Researcher: The target is a bacterial DUF1330 domain-containing protein: MSVLVLVQGNPKPDKAEILQQYQQVARAVIGKHGGQPVARGSGIGSLHGAHKWQVGIVIRFPDEASVRAWYADPDYQKVLPLRDQAYGEGELEITMFQE

The starting nanobody, numbered sequentially along the chain, is: QVQLQESGGGLVQAGGSLRLSCAASGNTFNIGSMGWYRQAPGKERELVASIYNRGNINYADSVKGRFTISRDNAKNTVYLQMNSLKPEDTAVYYCAALVFDPGSGPFDYLHVHTYWGQGTQVTVSS

Folding the sequences together gives this model.
């Protein structure tokens, strides 16, 4: 059964180039493991709760094993320092949901 | 293409106030977040304050309680109200904006650019 991955984040204003470098690799590895982008958007506010996310992305994978294979992929793991530079602590959440 | 123009810098005595403005022009409908950064002589550029579209505001610890960032989306302008200024606030202040690529489809990944203003000098005398 397919799995949805939700990405919610607040990228730093001065880190667009770093974010783009990270996303280029992340996109390739996500695709390698069968991930398909479903939707994305820029934040327009919160209706309830403390978090106010600037970015929302939804990616569908074939199953949980594929999600975990993407996340564990050495090519993806190599760019986590770029991800950490682009997002502050607590300013990125990546979560999985069974469809 | 986005252009950023800072204004409002100048010389002020310690304890005084200044208000900086950063006006964005050009292709501005996809500006996501904006921020103020500063660079003192011999130091690296550092975050002062950032503001997301209709959302989170972050401040450097050194300016919390003294500086307030705000945004007027109708004017595509971000402001930095600086109160209780200290000599250590002396720096060139830069505006930065994170801009999303408007040509991306709804199912493509994010394409983003950072644009910088030219900077405005703030000098705080004792």

Where does it sit?

Modeller: Across a target loop from Asn10 to Asp14, neighbouring helices, and strands carrying Arg40 and Val55. The nanobody's CDR3 supplies most contacts, helped by CDR2 and the framework. Every structure and outcome here comes from computation rather than an assay.

Researcher: The first round combines G32D in CDR1 with F107I in CDR3. Is that variant predicted to bind worse than the starting sequence?

Modeller: Yes, worse. Gly32 only grazes target Gln54, while Phe107 rests against target Val38. The variant has no reliable pose, so either the added charge or the lost ring could be responsible.

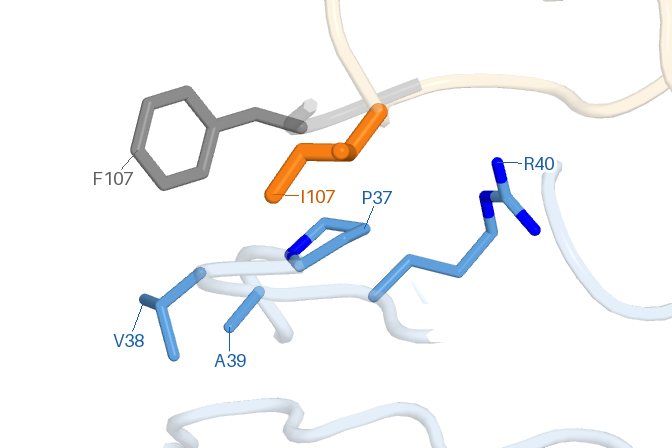
F107I near target Pro37, Val38 and Arg40, with the old side chain gray, the new one orange and target residues blue. Dashes in these pictures mark polar contacts in a single prediction; the discussion ignores those that don't recur across predictions.

Researcher: Predicted gain, loss or no change from T114Q in CDR3?

Modeller: Loss. Thr114 hydrogen-bonds to the target backbone at Pro13 and Ala16 and lies against its Asp14. The variant cannot be placed confidently, but glutamine plausibly reaches too far for bonds that suit a short hydroxyl side chain.

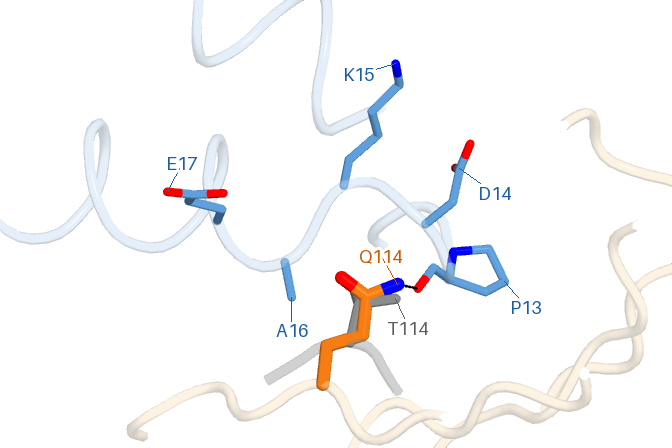
T114Q beside target Pro13, Asp14 and Ala16.

Researcher: With M34V in CDR1, N56D in CDR2 and L98E in CDR3, would modelled binding remain the same?

Modeller: No, it would decrease. Met34 skims target Pro13, Asn56 meets target Lys52, and Leu98 covers target Pro11, Pro13 and Ala16. A carboxylate on that nonpolar patch is a likely cost, though three mutations and no dependable pose leave the cause open.

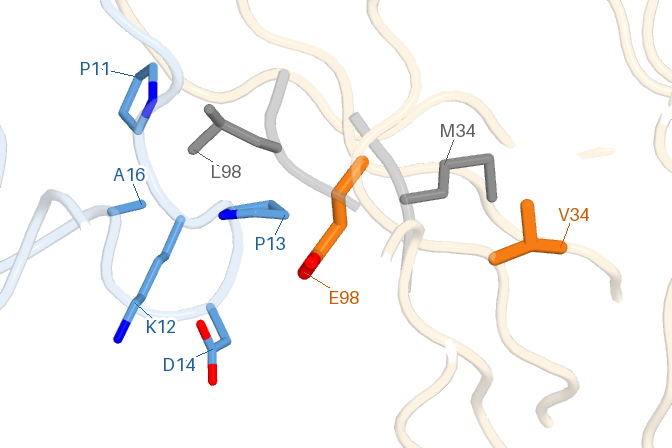
L98E and M34V near target Pro11, Pro13 and Ala16.

Researcher: Are P102Y and F107H, both in CDR3, expected to bind worse than the parent sequence?

Modeller: No, better, and both are carried forward. Pro102 has no consistent partner, whereas Tyr102 lies over target Arg40 and Gly41 and hydrogen-bonds to its Arg40 and Ser42. His107 trades contact with target Val38 for a hydrogen bond to the target's Pro37 backbone. Both engage the same strand, so I cannot divide the credit.

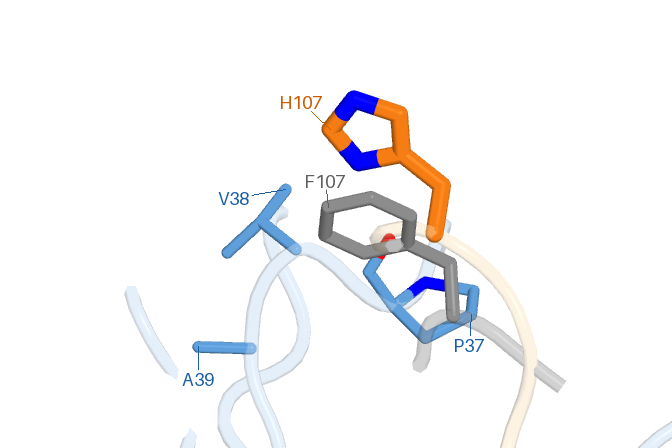
F107H beside target Pro37, Val38 and Ala39.

Researcher: What is predicted for R54S in CDR2 with Y109W and L110Y in CDR3: gain, loss or no change?

Modeller: Gain, and all three join the parent sequence. Position 54 switches from target Ile44 to target Lys52. Trp109 keeps the tyrosine's contacts with target Arg27, Pro37, Ile57 and Ile59 and adds its Ile30. Tyr110 gives up leucine's contacts with target Arg40 and Gly41, but reaches its Ile57 and hydrogen-bonds to its Gln23. Larger rings may fill this space between helix and strands more completely.

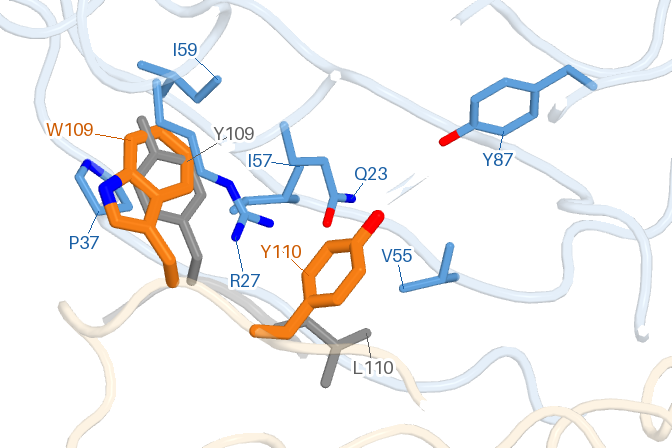
Y109W and L110Y among target Gln23, Arg27, Pro37, Val55, Ile57 and Ile59.

Researcher: If Y110R and T114K in CDR3 were the only differences, would predicted binding hold steady?

Modeller: No, it would fall sharply, with no trustworthy pose. Tyr110 sits on target Val55 and Ile57, and Thr114 bonds to the target backbone. Long, charged side chains probably suit neither job, and Arg110 would be near the target's own arginines.

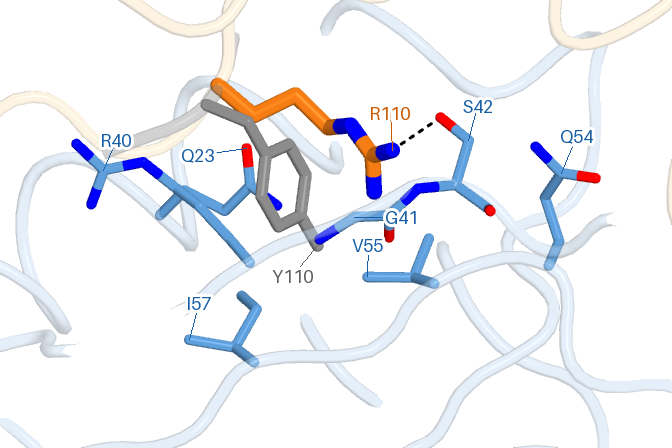
Y110R near target Gln23, Arg40, Val55 and Ile57.

Researcher: Is the variant with Y102F and D108N in CDR3 a weaker binder in the prediction?

Modeller: No, stronger, so both stay. Phe102 loses the hydrogen bonds to target Ser42 but keeps the tyrosine's packing and adds target Val55, while CDR1 Asn30 now bonds to that serine. Asn108 retains aspartate's backbone bond to target Arg40. The ring at 102 seems to matter more than its hydroxyl, although neither mutation is isolated.

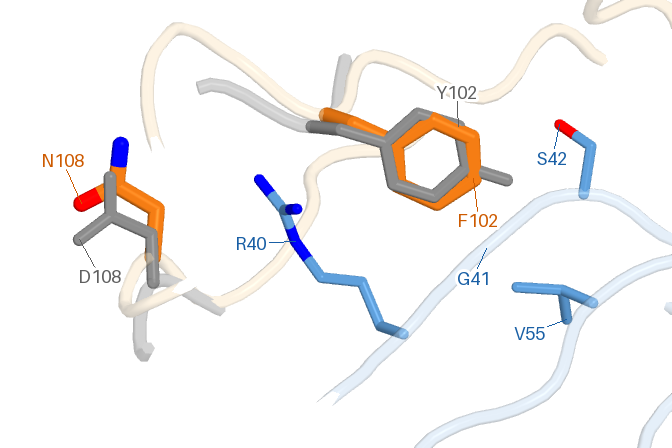
Y102F and D108N by target Arg40, Gly41, Ser42 and Val55.

Researcher: Computed gain, loss or no change from Y52V in CDR2 with F100Y in CDR3?

Modeller: Essentially no change, and the parent sequence stands. Val52 keeps tyrosine's contact with target Asn10 and adds target Gln54. Tyr100 still lies on target Gln54 and Val55, trading contact with its Pro11 for a hydrogen bond to that glutamine. Both may be tolerated, or their effects may cancel.

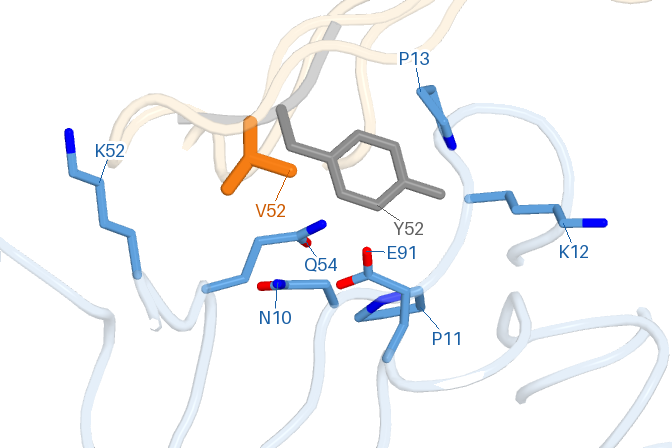
Y52V near target Asn10, Pro11 and Gln54.

Researcher: Would expected binding stay the same with S54N in CDR2 and F102S in CDR3?

Modeller: No, it would decrease. Asn54 keeps serine's contact with target Lys52 and adds a bond to its backbone. Ser102, however, only brushes target Arg40, where phenylalanine covers Arg40 through Ser42 and Val55. That lost coverage is the likelier cause.

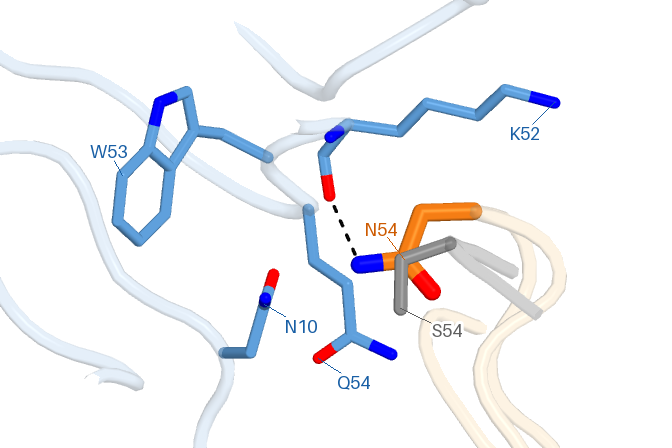
S54N beside target Lys52, Trp53 and Gln54.

Researcher: Is F100I alone predicted to bind worse than the parent sequence?

Modeller: Yes, worse. Phe100 spans target Pro11, Gln54 and Val55, while Ile100 reaches only the glutamine. Isoleucine is also hydrophobic, so the broad, flat shape of the ring probably matters.

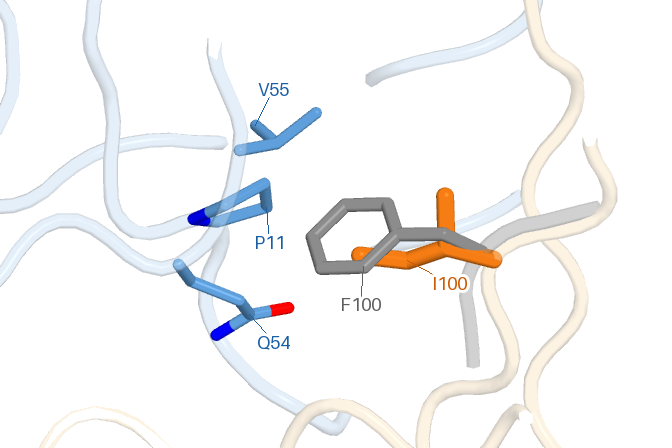
F100I facing target Pro11, Gln54 and Val55.

Researcher: Gain, loss or no change in modelled binding from S50F in CDR2?

Modeller: Gain, and Phe50 enters the parent sequence. Serine touches only target Pro13, whereas phenylalanine also lies against target Lys12. Proline's ring and lysine's carbon chain make plausible partners for an aromatic face. The nanobody's Ser33 and Asn53 also gain backbone hydrogen bonds to target Gln54.

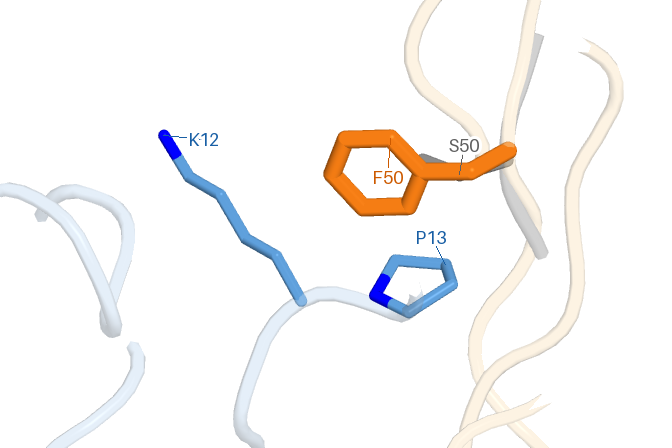
S50F beside target Lys12 and Pro13.

Researcher: If F100L were the only difference, would predicted binding remain the same?

Modeller: No, it would drop. Leu100 keeps target Gln54 and Val55 and exchanges its Pro11 for its Ser42, while the nanobody's Asn53 loses its bond to Gln54. With isoleucine also losing and tyrosine apparently tolerated, I infer a preference for an aromatic ring.

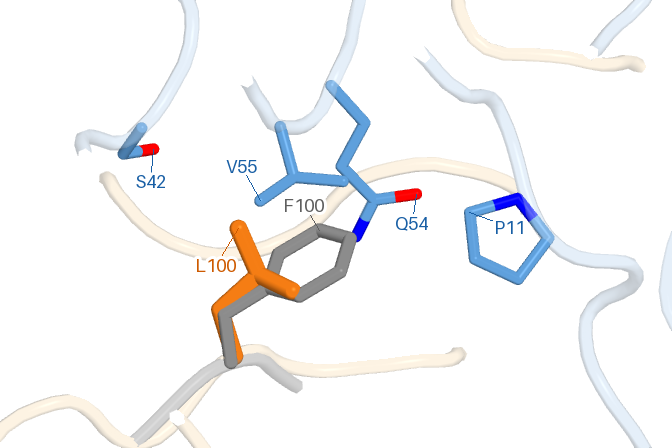
F100L among target Pro11, Ser42, Gln54 and Val55.

Researcher: Is the pairing of Y52R in CDR2 and W109F in CDR3 expected to weaken binding?

Modeller: Yes, greatly. Arg52 adds hydrogen bonds to target Asn10, Pro11 and Gln54 but loses tyrosine's contact with target Glu91. Phe109 no longer reaches target Ile59 and lacks the backbone bond to target Arg40. CDR1 Ser33 also loses its hold on target Pro11 and Pro13. The new bonds evidently do not compensate, but either mutation could be at fault.

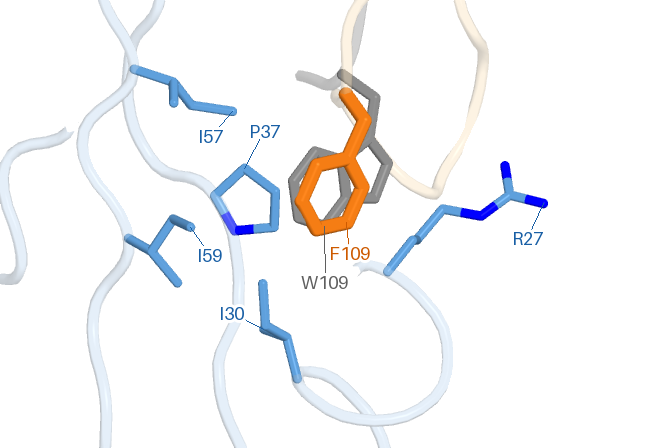
W109F among target Arg27, Ile30, Pro37, Ile57 and Ile59.

Researcher: Predicted gain, loss or no change from S33I in CDR1, F50M in CDR2 and A96K in CDR3?

Modeller: A large loss, and the pose shifts. Ser33 hydrogen-bonds to target Pro11 and Gln54, while Ile33 hardly meets the target. Met50 keeps target Pro13 but loses its Lys12. Lys96 bonds to the backbone of that proline, which alanine only skims. Together they may crowd this loop.

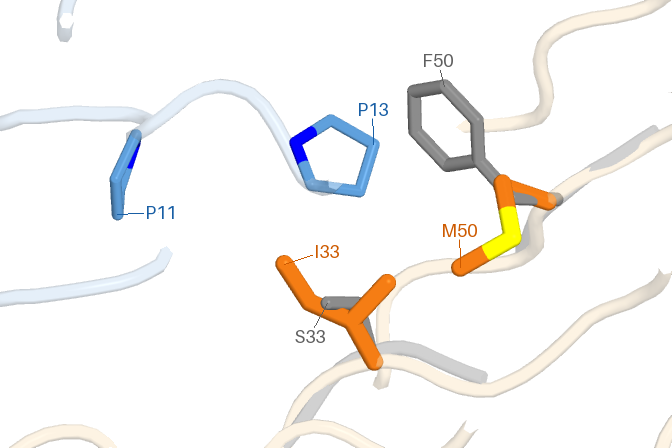
S33I and F50M near target Pro11 and Pro13, with the old binder laid onto the new pose.

Researcher: With S33W in CDR1 and F102S in CDR3, would computed binding be unchanged?

Modeller: No, it would fall steeply, leaving no credible pose. Tryptophan may not fit where Ser33 nestles against target Pro11 and Pro13, and Ser102 again removes the ring from the target's Arg40 strand. Both could contribute.

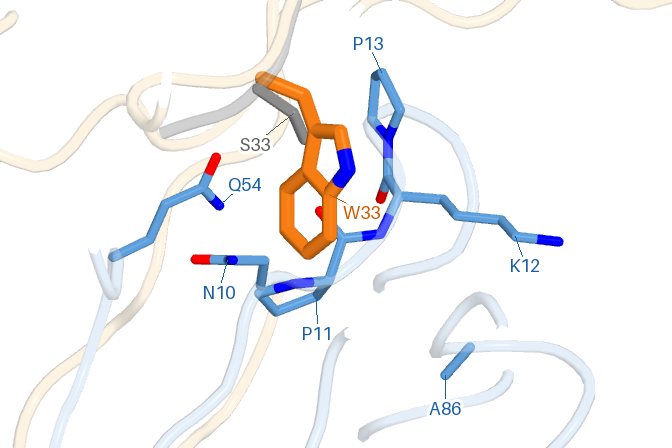
S33W near target Pro11, Pro13 and Gln54, with the variant laid onto the parent sequence's pose.

Researcher: Do G32N in CDR1, Y52M in CDR2 and Y110L in CDR3 give a worse predicted binder?

Modeller: Yes, far worse. Asn32 adds hydrogen bonds to target Ser42 and Gln54 that glycine lacks. Met52 leaves target Asn10 and Glu91, touching its Pro13 and Gln54. Leu110 makes only glancing contacts where tyrosine packs against target Arg40, Val55 and Ile57. Losing two rings may outweigh the new bonds.

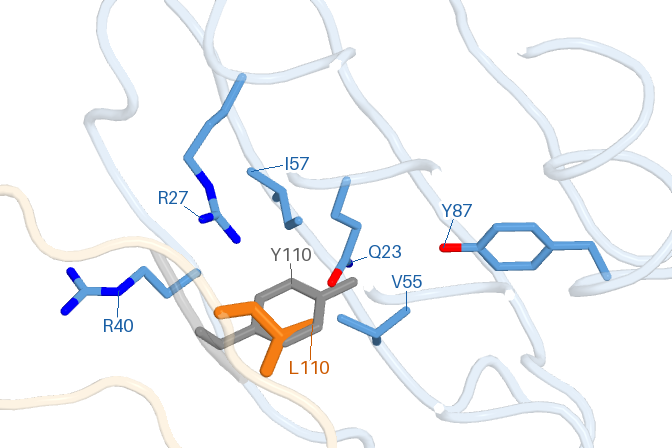
Y110L near target Arg27, Arg40, Val55 and Ile57.

Researcher: Expected gain, loss or no change from F100Y with Y110N in CDR3?

Modeller: A large loss. Tyr100 keeps phenylalanine's contacts with target Pro11, Gln54 and Val55. Asn110 retains the backbone bond to target Arg27 but none of tyrosine's packing. Since F100Y was part of a neutral pair earlier, suspicion falls mainly on Y110N.

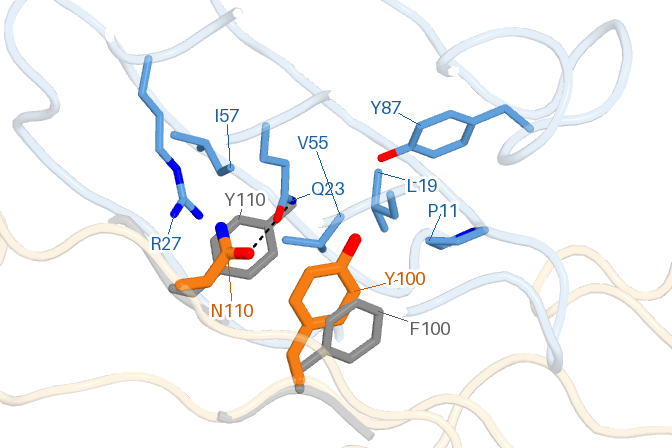
F100Y and Y110N near target Pro11, Arg27, Val55 and Ile57.

Researcher: Would F50S in CDR2 and F100L in CDR3 leave predicted binding the same?

Modeller: No, it would decrease. Ser50 keeps target Pro13 but loses its Lys12, and Leu100 contacts only target Ser42 in place of phenylalanine's three partners. This agrees with the single mutations, which favor phenylalanine at both positions.

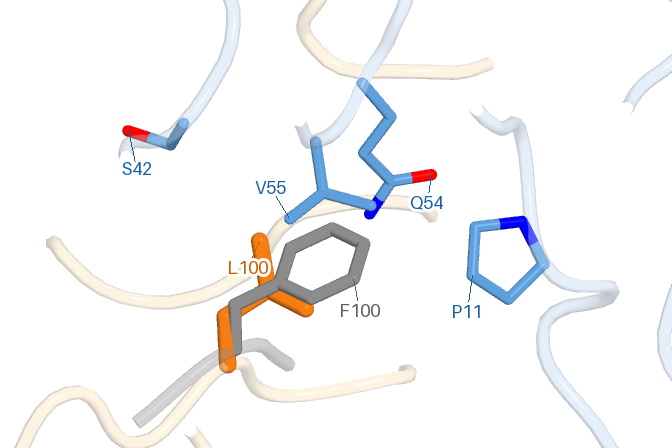
F100L near target Pro11, Ser42, Gln54 and Val55.

Researcher: Is S33I by itself modelled to bind worse than the parent sequence?

Modeller: Yes, much worse. Ile33 still touches target Pro13, but serine's hydrogen bonds to target Pro11 and Gln54 disappear, as does Phe50's contact with target Lys12. The position seems to need a small polar residue, and this mutation could explain much of the earlier loss with F50M and A96K.

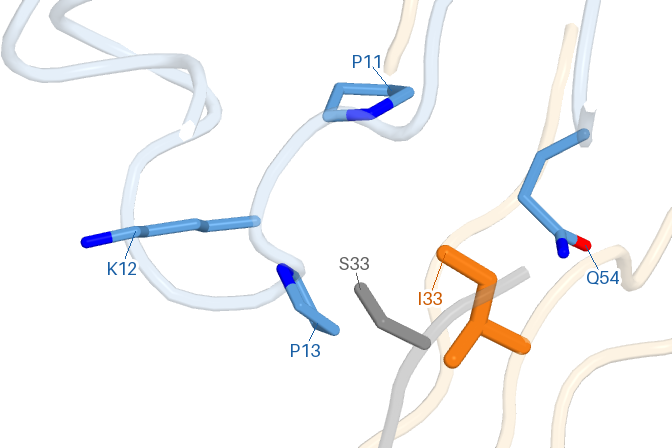
S33I beside target Pro11, Lys12, Pro13 and Gln54.

Researcher: Which design is best overall?

Modeller: The one differing from the start by S50F, R54S, P102F, F107H, D108N, Y109W and L110Y. It has a confident modelled interface and is predicted to bind far better than the start. Its sequence is: QVQLQESGGGLVQAGGSLRLSCAASGNTFNIGSMGWYRQAPGKERELVAFIYNSGNINYADSVKGRFTISRDNAKNTVYLQMNSLKPEDTAVYYCAALVFDFGSGPHNWYHVHTYWGQGTQVTVSS

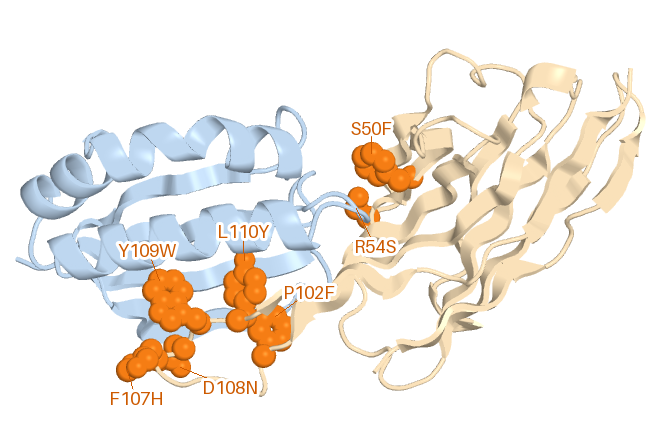
The whole final complex, with the target pale blue, the binder pale orange and side chains that differ from the start as orange spheres.

Researcher: What does this target want from a binder?

Modeller: The predictions favor aromatic rings in CDR3: Phe100 over target Pro11, Gln54 and Val55, Phe102 along target Arg40 to Ser42, Trp109 against target Ile30, Pro37 and Ile59, and Tyr110 on target Val55 and Ile57. Around the target's Pro13 loop, they favor Phe50 and nonpolar Leu98 for packing, with small hydroxyl residues, Ser33 and Thr114, bonding to its backbone. The evidence is most direct at binder positions 33, 50, 100 and 114, where single mutations isolate the effect.

They disfavor longer or bulkier side chains at 33 and 114 and aliphatic replacements at 100. Less certainly, they disfavor smaller side chains at 102, 109 and 110 and charges at 98 and 110. Extra hydrogen bonds generally do not make up for lost packing in these models.